Q: The target is a bacterial putative transcription factor, an MBF1-like protein.

Target sequence: MTYLGRRIRELREAKGFLLRQVAAYIEADTALVSKLERGERKAQKNQLKKIAAFLEVDEKELELLWLADKIIDDIDQEPQGLNALNFVQGELAK

Starting antibody Fv, numbered sequentially along each chain: VH: EVQLVESGGGLVQPGGSLRLSCAASGFTVSDFSMHWVRQAPGKGLEWVGALYRKGNTRYNSNLKSRFTISRDTSKNTVYLQMNSLRAEDTAVYYCARVDTRYSSFTFDYWGQGTLVTVSS VL: DIQMTQSPSSLSASVGDRVTITCRASESIIFYVSWYQQKPGKAPKLLIYNAYNLQSGVPSRFSGSGSGTDFTLTISSLQPEDFATYYCKQNYYVPLTFGQGTKVEIK

Structure prediction before any mutation:
């Protein structure tokens, strides 16, 4: 389960929407939306915009989690992962 | 200027019904999610439920489905229908707005509240 | 349901004091917390959203911090108008739940 996928599912359920409603809005089948929620499919940035619009949430919230999942995927199980993150944070804060 | 004004509170017998109104100005109610929150005298805040922009609703399951939220866009007003009222429903009822451009569930504006007293 | 536990339930402080209020969620809410100020007889007023972001019009002496389950509201130099009750609320999942409140009183 990814942070993005979990959050999409939680927002959808918290607001009472069905998988097929999201799927219809983003012009995809329900299997795709289900895979996105379970983290079995990576979301595209354009899909984030459509999903956020349907769920009536800030796209930036979903984008944050989408980026976090990608970073975690890259550094998970890497001995230097946290050190690399600290370095990058220092460089981007400049 | 955004403003929310609740009305319709008052004294009601147990088992009775009451409809609260939340009149909005400075924005269109159907463009935001609108929520109800209550506060028993001297107590904390309790979320009652929400009406989202698409018209779907969610309620605090702890309230046993006795309340219904609706809106009338022609009057720019949100309603809370309360049925089978009990003494523990005695509270000030607030309506609150969420601007989803900033947050999914943050209440940026609140009304002044309307008092509901359930007493025999 | 996600329970929010505030600490302390009340405190006494003098003008100029640094005041810290904490809120703990029963499960991780990442950073999805908001803070509200309520004065007697008035509706709550939004101070901070998403743990860190100061709402427009709120004085800069208010700040928020934390992530996961532990969150803090800080008033760097307490002013007379800050004597009120403060609530945290989780913004993560329904039912939306508030902490029990922290009453800040004049010493």
């Amino acid at each position: 389960m990814t942070y993005l996928g979990r959050r999409i599912r939680e927002l959808r359920e918290a607001k009472g929407f069905l998988l097929r409603q999201v799927a219809a809005y983003i012009e995809a089948d329900t299997a795709l939306v289900s895979k996105l929620e379970r983290g079995e499919r990576k979301a595209q940035k354009n899909q984030l915009k459509k999903i956020a619009a349907f769920l009536e949430v800030d796209e930036k919230e979903l984008e944050l989690l989408w980026l976090a999942d990608k970073i975690i995927d890259d550094i998970d199980q890497e001995p230097q992962g946290l050190n690399a993150l600290n370095f990058v944070q220092g460089e981007l804060a400049k | 200027e955004v403003q929310l004004v609740e009305s319709g509170g008052g004294l009601v017998q147990p088992g009775g019904s009451l409809r609260l109104s939340c009149a909005a100005s400075g924005f269109t109610v159907s463009d935001f999610s609108m929520h109800w929150v209550r506060q028993a005298p001297g107590k904390g805040l309790e979320w009652v439920g929400a009406l989202y922009r698409k018209g779907n609703t969610r309620y605090n399951s702890n309230l046993k489905s006795r309340f219904t939220i609706s809106r009338d866009t022609s009057k720019n007003t949100v309603y809370l229908q309360m049925n089978s009222l009990r003494a523990e429903d005695t509270a000030v009822y607030y309506c609150a707005r969420v601007d989803t451009r900033y947050s999914s569930f943050t209440f940026d504006y609140w009304g002044q509240g309307t008092l509901v007293t359930v007493s025999s | 349901d996600i329970q929010m536990t505030q600490s302390p339930s009340s405190l006494s402080a003098s003008v100029g004091d640094r005041v810290t209020i904490t809120c703990r969620a029963s499960e991780s809410i990442i950073f999805y917390v908001s803070w509200y100020q309520q004065k007697p007889g008035k509706a709550p007023k939004l101070l901070i959203y998403n743990a860190y972001n100061l709402q427009s019009g709120v004085p800069s002496r208010f700040s928020g911090s934390g992530s996961g389950t532990d969150f803090t509201l800080t008033i760097s130099s307490l002013q007379p108008e800050d004597f009120a009750t403060y609530y945290c609320k989780q913004n993560y999942y329904v039912p939306l739940t508030f902490g029990q409140g922290t009453k800040v009183e004049i010493k």

A: Every structure and effect here comes from a computer model's assessment of the interface, not from measurement.

Q: With H: and L: marking the heavy and light chains, and target residues unprefixed, what do H:Arg101 to Lys and H:Phe105 to Arg do?

A: The pair is predicted to be very harmful. In CDR-H3, H:Arg101 only grazes Asp58 and Lys60, while H:Phe105 rests against Leu11 and Lys15. The mutant cannot be placed reliably on the target. A positive charge may suit that hydrophobic and basic spot poorly, though neither replacement is isolated.

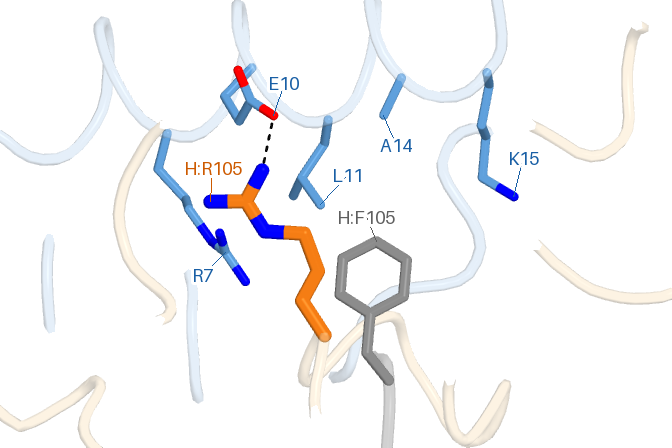
H:Phe105 to Arg, with the old side chain gray, the new one orange, and target residues including Leu11 and Lys15 blue. The close-ups each come from a single predicted structure, whose polar contacts are dashed; some don't hold up in repeat predictions, and the text doesn't count them.

Q: What about H:Ser104 to Tyr, L:Phe31 to Val and L:Tyr32 to Phe?

A: These are predicted to be strongly harmful. H:Ser104 sits against Val57 and hydrogen-bonds to Glu61, while in CDR-L1, L:Phe31 meets Leu64 and L:Tyr32 meets Arg7. No dependable complex emerges. Tyrosine may crowd the serine's site, and valine may fall short of Leu64.

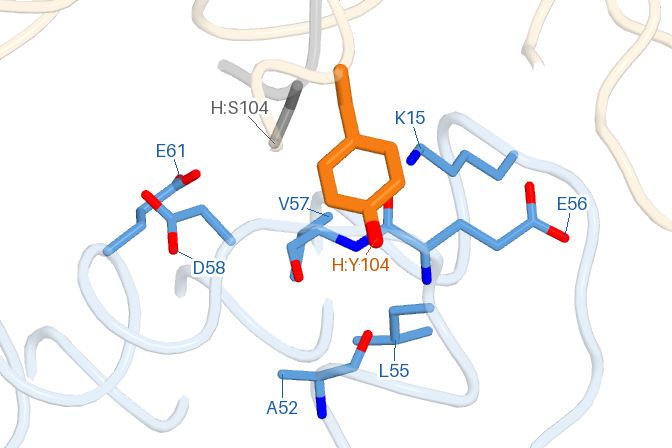
H:Ser104 to Tyr, overlaid on the earlier design's pose near Val57 and Glu61.

Q: And H:Arg58 to Lys, H:Thr100 to Ser, L:Tyr32 to Gly and L:Tyr92 to His?

A: This set is predicted to be harmful. H:Arg58 hydrogen-bonds to the backbone of Glu13 and Ala14, H:Thr100 lies against Glu56, and both tyrosines contact Arg7, with L:Tyr92 also bonding to Glu10. The mutant's placement is uncertain, but every new side chain is smaller and could leave gaps.

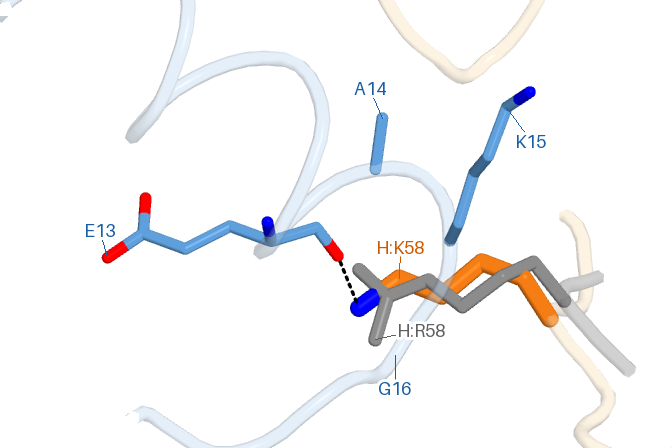
H:Arg58 to Lys beside Glu13, Ala14 and Lys15.

Q: How do L:Ile30 to Leu and L:Tyr93 to Asn fare?

A: They are predicted to be harmful. L:Ile30 only brushes Tyr3 and Leu65, whereas L:Tyr93 in CDR-L3 covers Glu10, Glu13 and Ala14 on a target helix. Without a trustworthy arrangement for the mutant, the cause stays open.

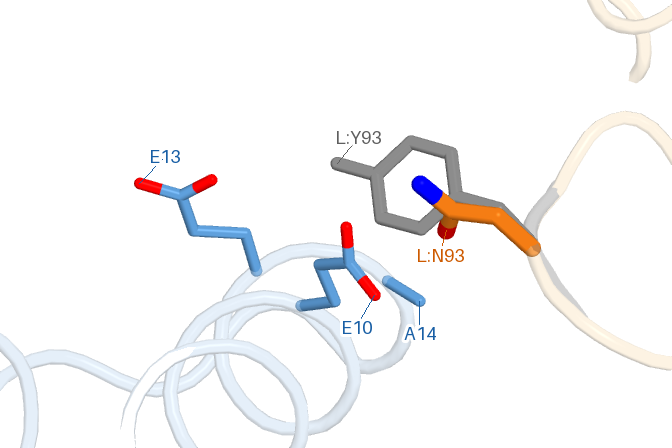
L:Tyr93 to Asn near Glu10, Glu13 and Ala14.

Q: What happens with H:Arg58 to Gln, L:Phe31 to Asp, L:Tyr32 to Asp and L:Tyr93 to Met?

A: The combination is predicted to be very harmful. It removes the arginine that bonds to the target backbone, plus three rings that lie against Leu64, Arg7 and the stretch from Glu10 to Ala14. The new contacts are unresolved, although aspartate is probably a poor partner for hydrophobic Leu64.

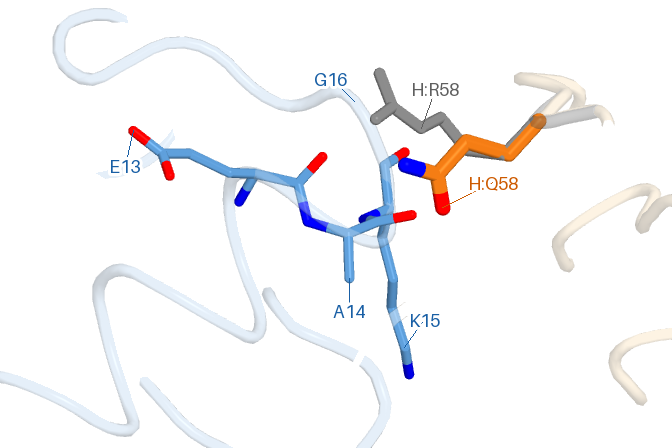
H:Arg58 to Gln, overlaid on the earlier design's pose beside Glu13 and Ala14.

Q: What of H:Thr100 to Ile, H:Ser104 to Asn and L:Ile30 to Thr?

A: Together they are predicted to be severely harmful. H:Thr100 touches Glu56 and shares a backbone hydrogen bond with Asp58, H:Ser104 bonds to Glu61, and L:Ile30 is peripheral. The mutant finds no convincing position, perhaps because two larger side chains disturb how CDR-H3 fits the target loop.

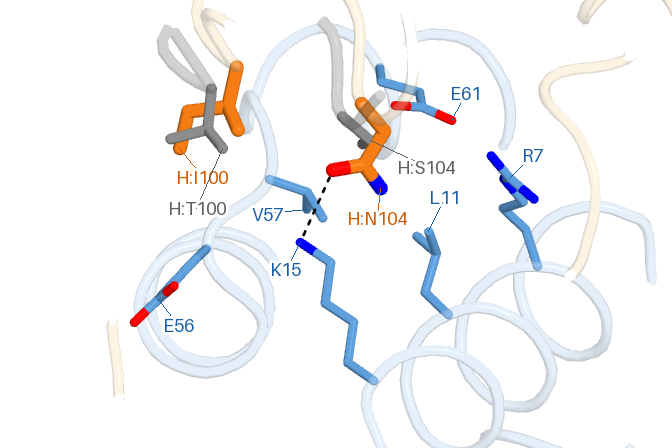
H:Ser104 to Asn and H:Thr100 to Ile near Glu56, Val57 and Glu61.

Q: And H:Arg101 to Tyr with H:Tyr102 to Asn?

A: This pair is predicted to be harmless, with no real gain, so it is not kept. Both positions skim Asp58 before and after. A faint touch on Lys60 goes, and H:Phe105 gains contact with Ala14. Their marginal role may explain why they tolerate such different chemistry.

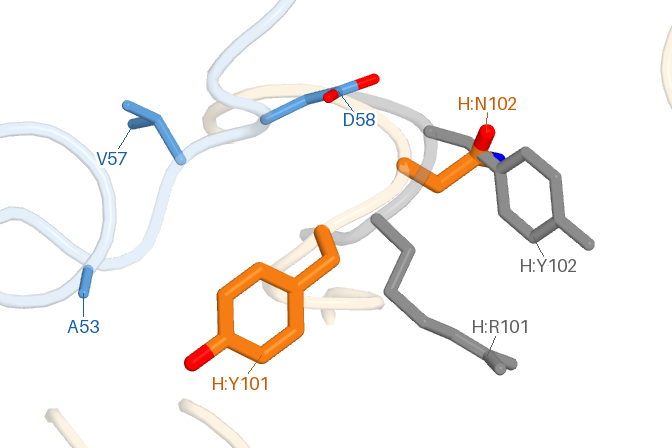
H:Arg101 to Tyr and H:Tyr102 to Asn near Val57 and Asp58.

Q: What comes of H:Tyr52 to Trp, H:Thr100 to Ile and H:Ser104 to Ala?

A: They are predicted to be harmful. H:Tyr52 in CDR-H2 leans on Lys15, H:Thr100 on Glu56 and H:Ser104 on Val57. Alanine cannot make serine's hydrogen bond to Glu61, and the other replacements add bulk. Either could matter, but the mutant's geometry is too uncertain to tell.

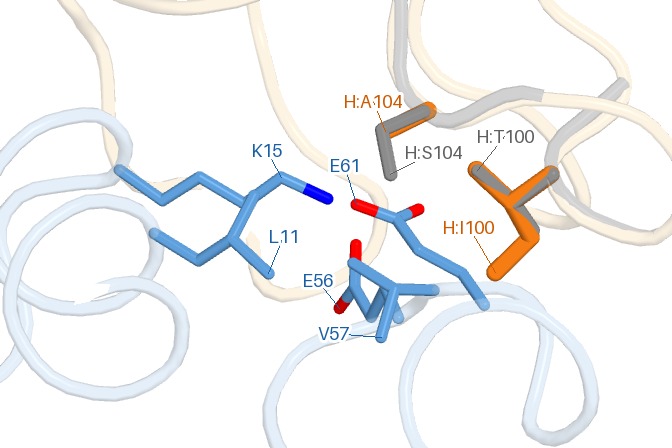
H:Ser104 to Ala and H:Thr100 to Ile, overlaid on the earlier design's pose near Glu56, Val57 and Glu61.

Q: How about H:Tyr52 to Phe, H:Thr100 to Val and L:Tyr93 to Thr?

A: These are predicted to be helpful, and the mutant becomes the working design. H:Phe52 still meets Lys15, and H:Val100 keeps both the Glu56 contact and the backbone bond to Asp58, suggesting that shape matters more than a hydroxyl at either site. L:Thr93 only grazes Glu10 and Ala14, and H:Phe105 loses Leu11, so the contacts do not explain the gain.

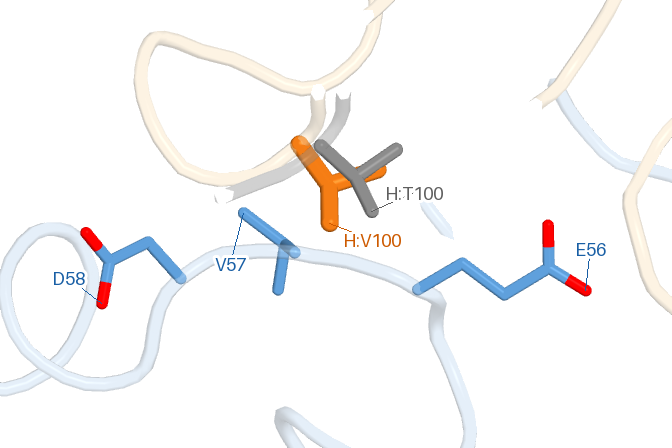
H:Thr100 to Val alongside Glu56, Val57 and Asp58.

Q: What do L:Asn91 to Tyr and L:Tyr92 to Lys do?

A: They are predicted to be very harmful. Position L:91 just reaches Arg7 either way. L:Lys92 keeps the backbone hydrogen bond to Arg7 and forms a salt bridge with Glu10, while L:Tyr32 gains a bond to Arg7. However, L:Tyr92's packing against Arg7 and its bond to Arg6 disappear. A ring may suit this arginine-rich patch better than another positive charge.

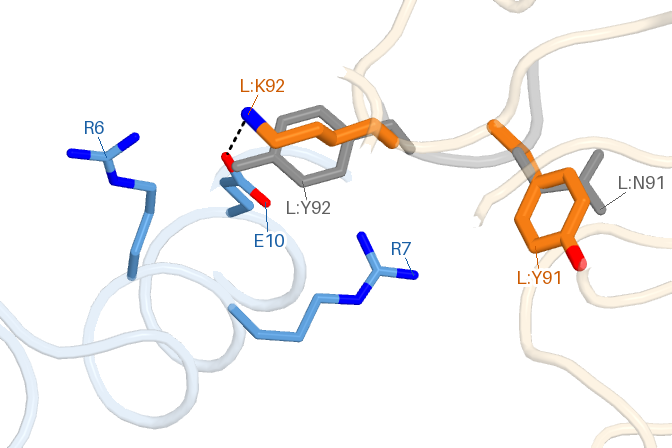
L:Tyr92 to Lys and L:Asn91 to Tyr near Arg6, Arg7 and Glu10.

Q: And H:Phe52 to Trp, H:Lys54 to Phe, H:Val100 to Tyr and H:Arg101 to Asn?

A: The set is predicted to be harmful. H:Lys54 makes a salt bridge with Glu56, forms backbone hydrogen bonds and lies against the target's Phe17 and Phe54; its replacement only contacts the target's Phe54. H:Trp52 retains Lys15, H:Tyr100 adds Val57 but loses the Asp58 bond, and H:Asn101 has no lasting contact. The lost polar interactions plausibly outweigh new contacts from H:Arg53 to Ala53 and H:Phe105 to Leu11.

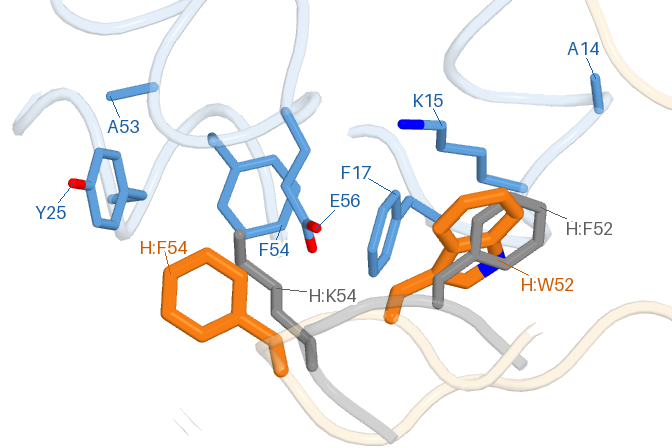
H:Lys54 to Phe and H:Phe52 to Trp near the target's Lys15, Phe17, Phe54 and Glu56.

Q: What about H:Arg53 to Lys, H:Ser104 to Met, L:Ile30 to Tyr and L:Tyr32 to His?

A: These are predicted to be strongly harmful. In the working design, H:Arg53 contacts Glu56, L:Ile30 meets Tyr3, and L:Tyr32 spans Arg7 and Glu61. H:Ser104 sits loosely among residues including Leu11 and Val57. No reliable complex results; methionine may overfill that space, or histidine may fail to replace tyrosine's bond to Glu61.

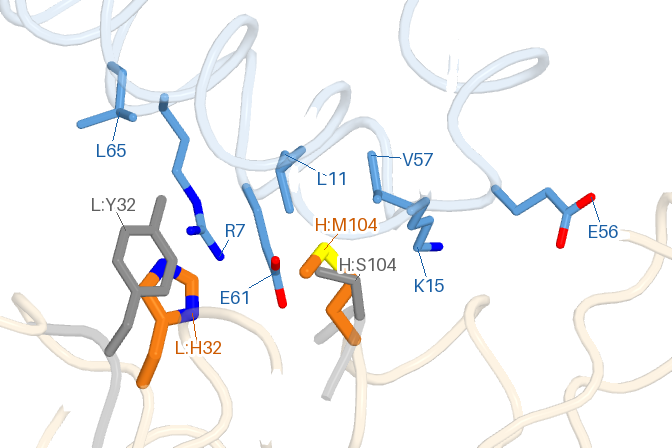
H:Ser104 to Met and L:Tyr32 to His near Arg7, Leu11, Val57 and Glu61.

Q: How do H:Lys54 to Asn, H:Asn56 to Phe, H:Ser104 to Ile and L:Val94 to Met fare?

A: This combination is predicted to be very harmful. It removes the charge that pairs with Glu56 and the H:Asn56 amide that bonds to the Lys15 backbone. It also adds bulk at H:104 and where L:Val94 meets Ala14. The mutant's contacts are unclear, so no single replacement can be blamed.

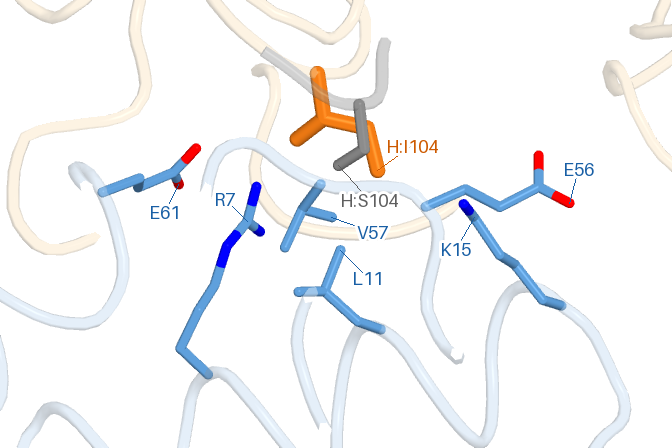
H:Ser104 to Ile among Arg7, Leu11, Lys15 and Val57.

Q: What happens with H:Arg53 to Met and H:Ser104 to Asp?

A: The pair is predicted to be helpful, and both join the working design. H:Met53 preserves the packing and backbone hydrogen bond with Glu56, so arginine's charge seems dispensable. H:Asp104 turns faint contacts into a salt bridge with Lys15, a plausible but unisolated source of the gain. Meanwhile L:Tyr32 gains a bond to Arg7, and H:Val100 loses its bond to Asp58.

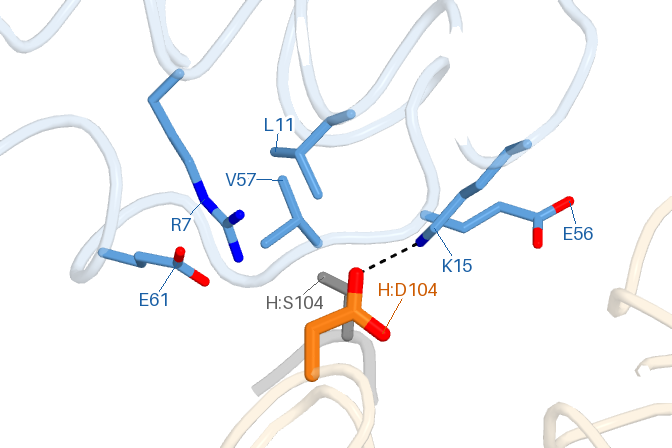
H:Ser104 to Asp near Arg7, Lys15 and Glu61.

Q: And H:Ser33 to Ala, H:Asn56 to Met, H:Ser103 to Gly and L:Asn91 to Asp?

A: These are predicted to be helpful, and all are carried forward. H:Met56 gives up the bond to the Lys15 backbone and lies across Gly16 and Phe17. H:33 and H:103 make no lasting target contact, and L:91 still only grazes Arg7. Elsewhere, H:Asp104 switches its salt bridge from Lys15 to Arg7 and settles against Leu11 and Val57, while H:Arg58 loses Lys15 and H:Val100 loses Glu56. Glycine may let CDR-H3 reseat, but the credit belongs to the group.

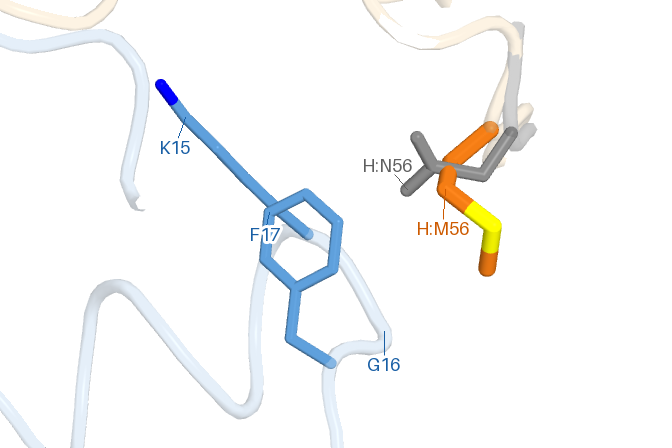
H:Asn56 to Met beside Lys15, Gly16 and Phe17.

Q: What of H:Phe52 to Gly with H:Lys54 to His?

A: They are predicted to be severely harmful. Glycine removes the ring from Lys15 and merely brushes Glu56. H:His54 keeps several hydrogen bonds but loses the Glu56 salt bridge, the Ala53 backbone bond and packing against the target's Phe54. H:Arg58 regains Lys15, apparently without making up for these losses.

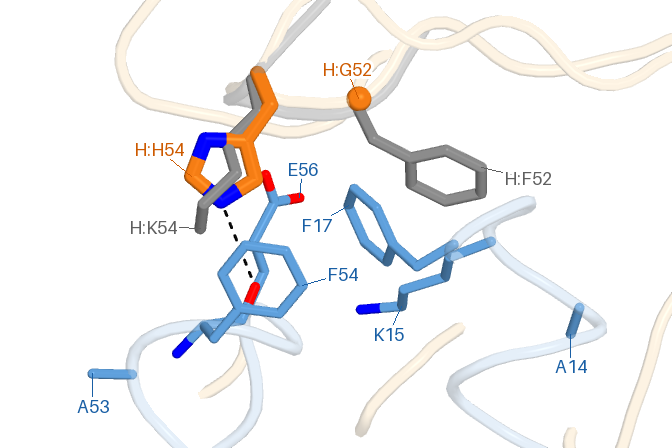
H:Lys54 to His and H:Phe52 to Gly near the target's Lys15, Phe54 and Glu56.

Q: How about H:Val100 to Ile and L:Thr93 to Asn?

A: This pair is predicted to be very harmful. H:Ile100 keeps Val57 and adds contact with Glu56, while L:Asn93 loses threonine's hydrogen bond to Glu10 and only skims the helix. The lost bond or the extra bulk could be responsible. Both replacements also appear in earlier harmful mutants, never alone.

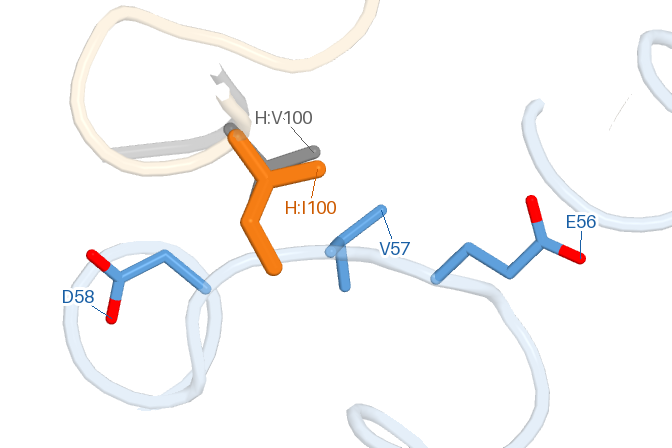
H:Val100 to Ile alongside Glu56, Val57 and Asp58.

Q: What do H:Phe52 to Tyr, H:Val100 to Gln and L:Val94 to Phe do?

A: They are predicted to be strongly harmful. H:Tyr52 and L:Phe94 retain Lys15 and Ala14 respectively, and H:Gln100 trades Val57 packing for a bond to the Glu56 backbone. H:Met56 gains Lys15, but the unchanged H:Lys54 loses Phe17 and its bonds to the target backbone at Ala53 and Phe54. The larger side chains may nudge CDR-H2 out of place.

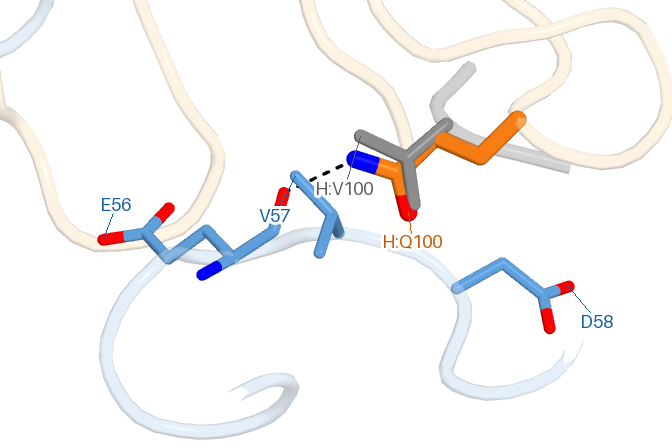
H:Val100 to Gln alongside Glu56, Val57 and Asp58.

Q: Which design is best overall?

A: The working design, which has a confidently modelled interface and is predicted to be far better than the start. It carries H:Ala33, H:Phe52, H:Met53, H:Met56, H:Val100, H:Gly103, H:Asp104, L:Asp91 and L:Thr93.

Its sequence: VH: EVQLVESGGGLVQPGGSLRLSCAASGFTVSDFAMHWVRQAPGKGLEWVGALFMKGMTRYNSNLKSRFTISRDTSKNTVYLQMNSLRAEDTAVYYCARVDVRYGDFTFDYWGQGTLVTVSS VL: DIQMTQSPSSLSASVGDRVTITCRASESIIFYVSWYQQKPGKAPKLLIYNAYNLQSGVPSRFSGSGSGTDFTLTISSLQPEDFATYYCKQDYTVPLTFGQGTKVEIK

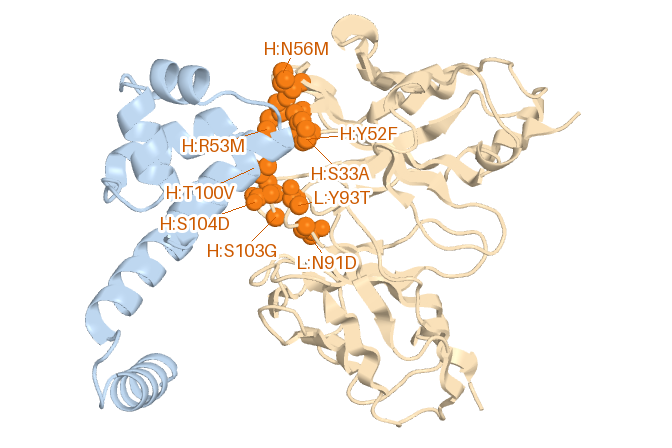
The whole complex, with the target pale blue, the binder pale orange and side chains that differ from the start as orange spheres.

Q: What does this target want from a binder?

A: In CDR-H2, the predictions favor phenylalanine at H:52 against Lys15, lysine at H:54 pairing with Glu56, methionine at H:56 over Phe17, and arginine at H:58 reaching the Ala14 backbone. In CDR-H3, they favor compact valine at H:100 against Val57, a short acid at H:104 facing Arg7, and a ring at H:105 over Leu11. The light chain contributes aromatics at L:31, L:32 and L:92 against Leu64, Glu61, Arg7 and Glu10, with small residues at L:93 and L:94 along the helix.

The predictions disfavor mutants that lose the H:54 charge, strip those rings, enlarge H:100 or L:94, or put bulky hydrophobics at H:104. Since the replacements always come in groups, each preference remains an inference.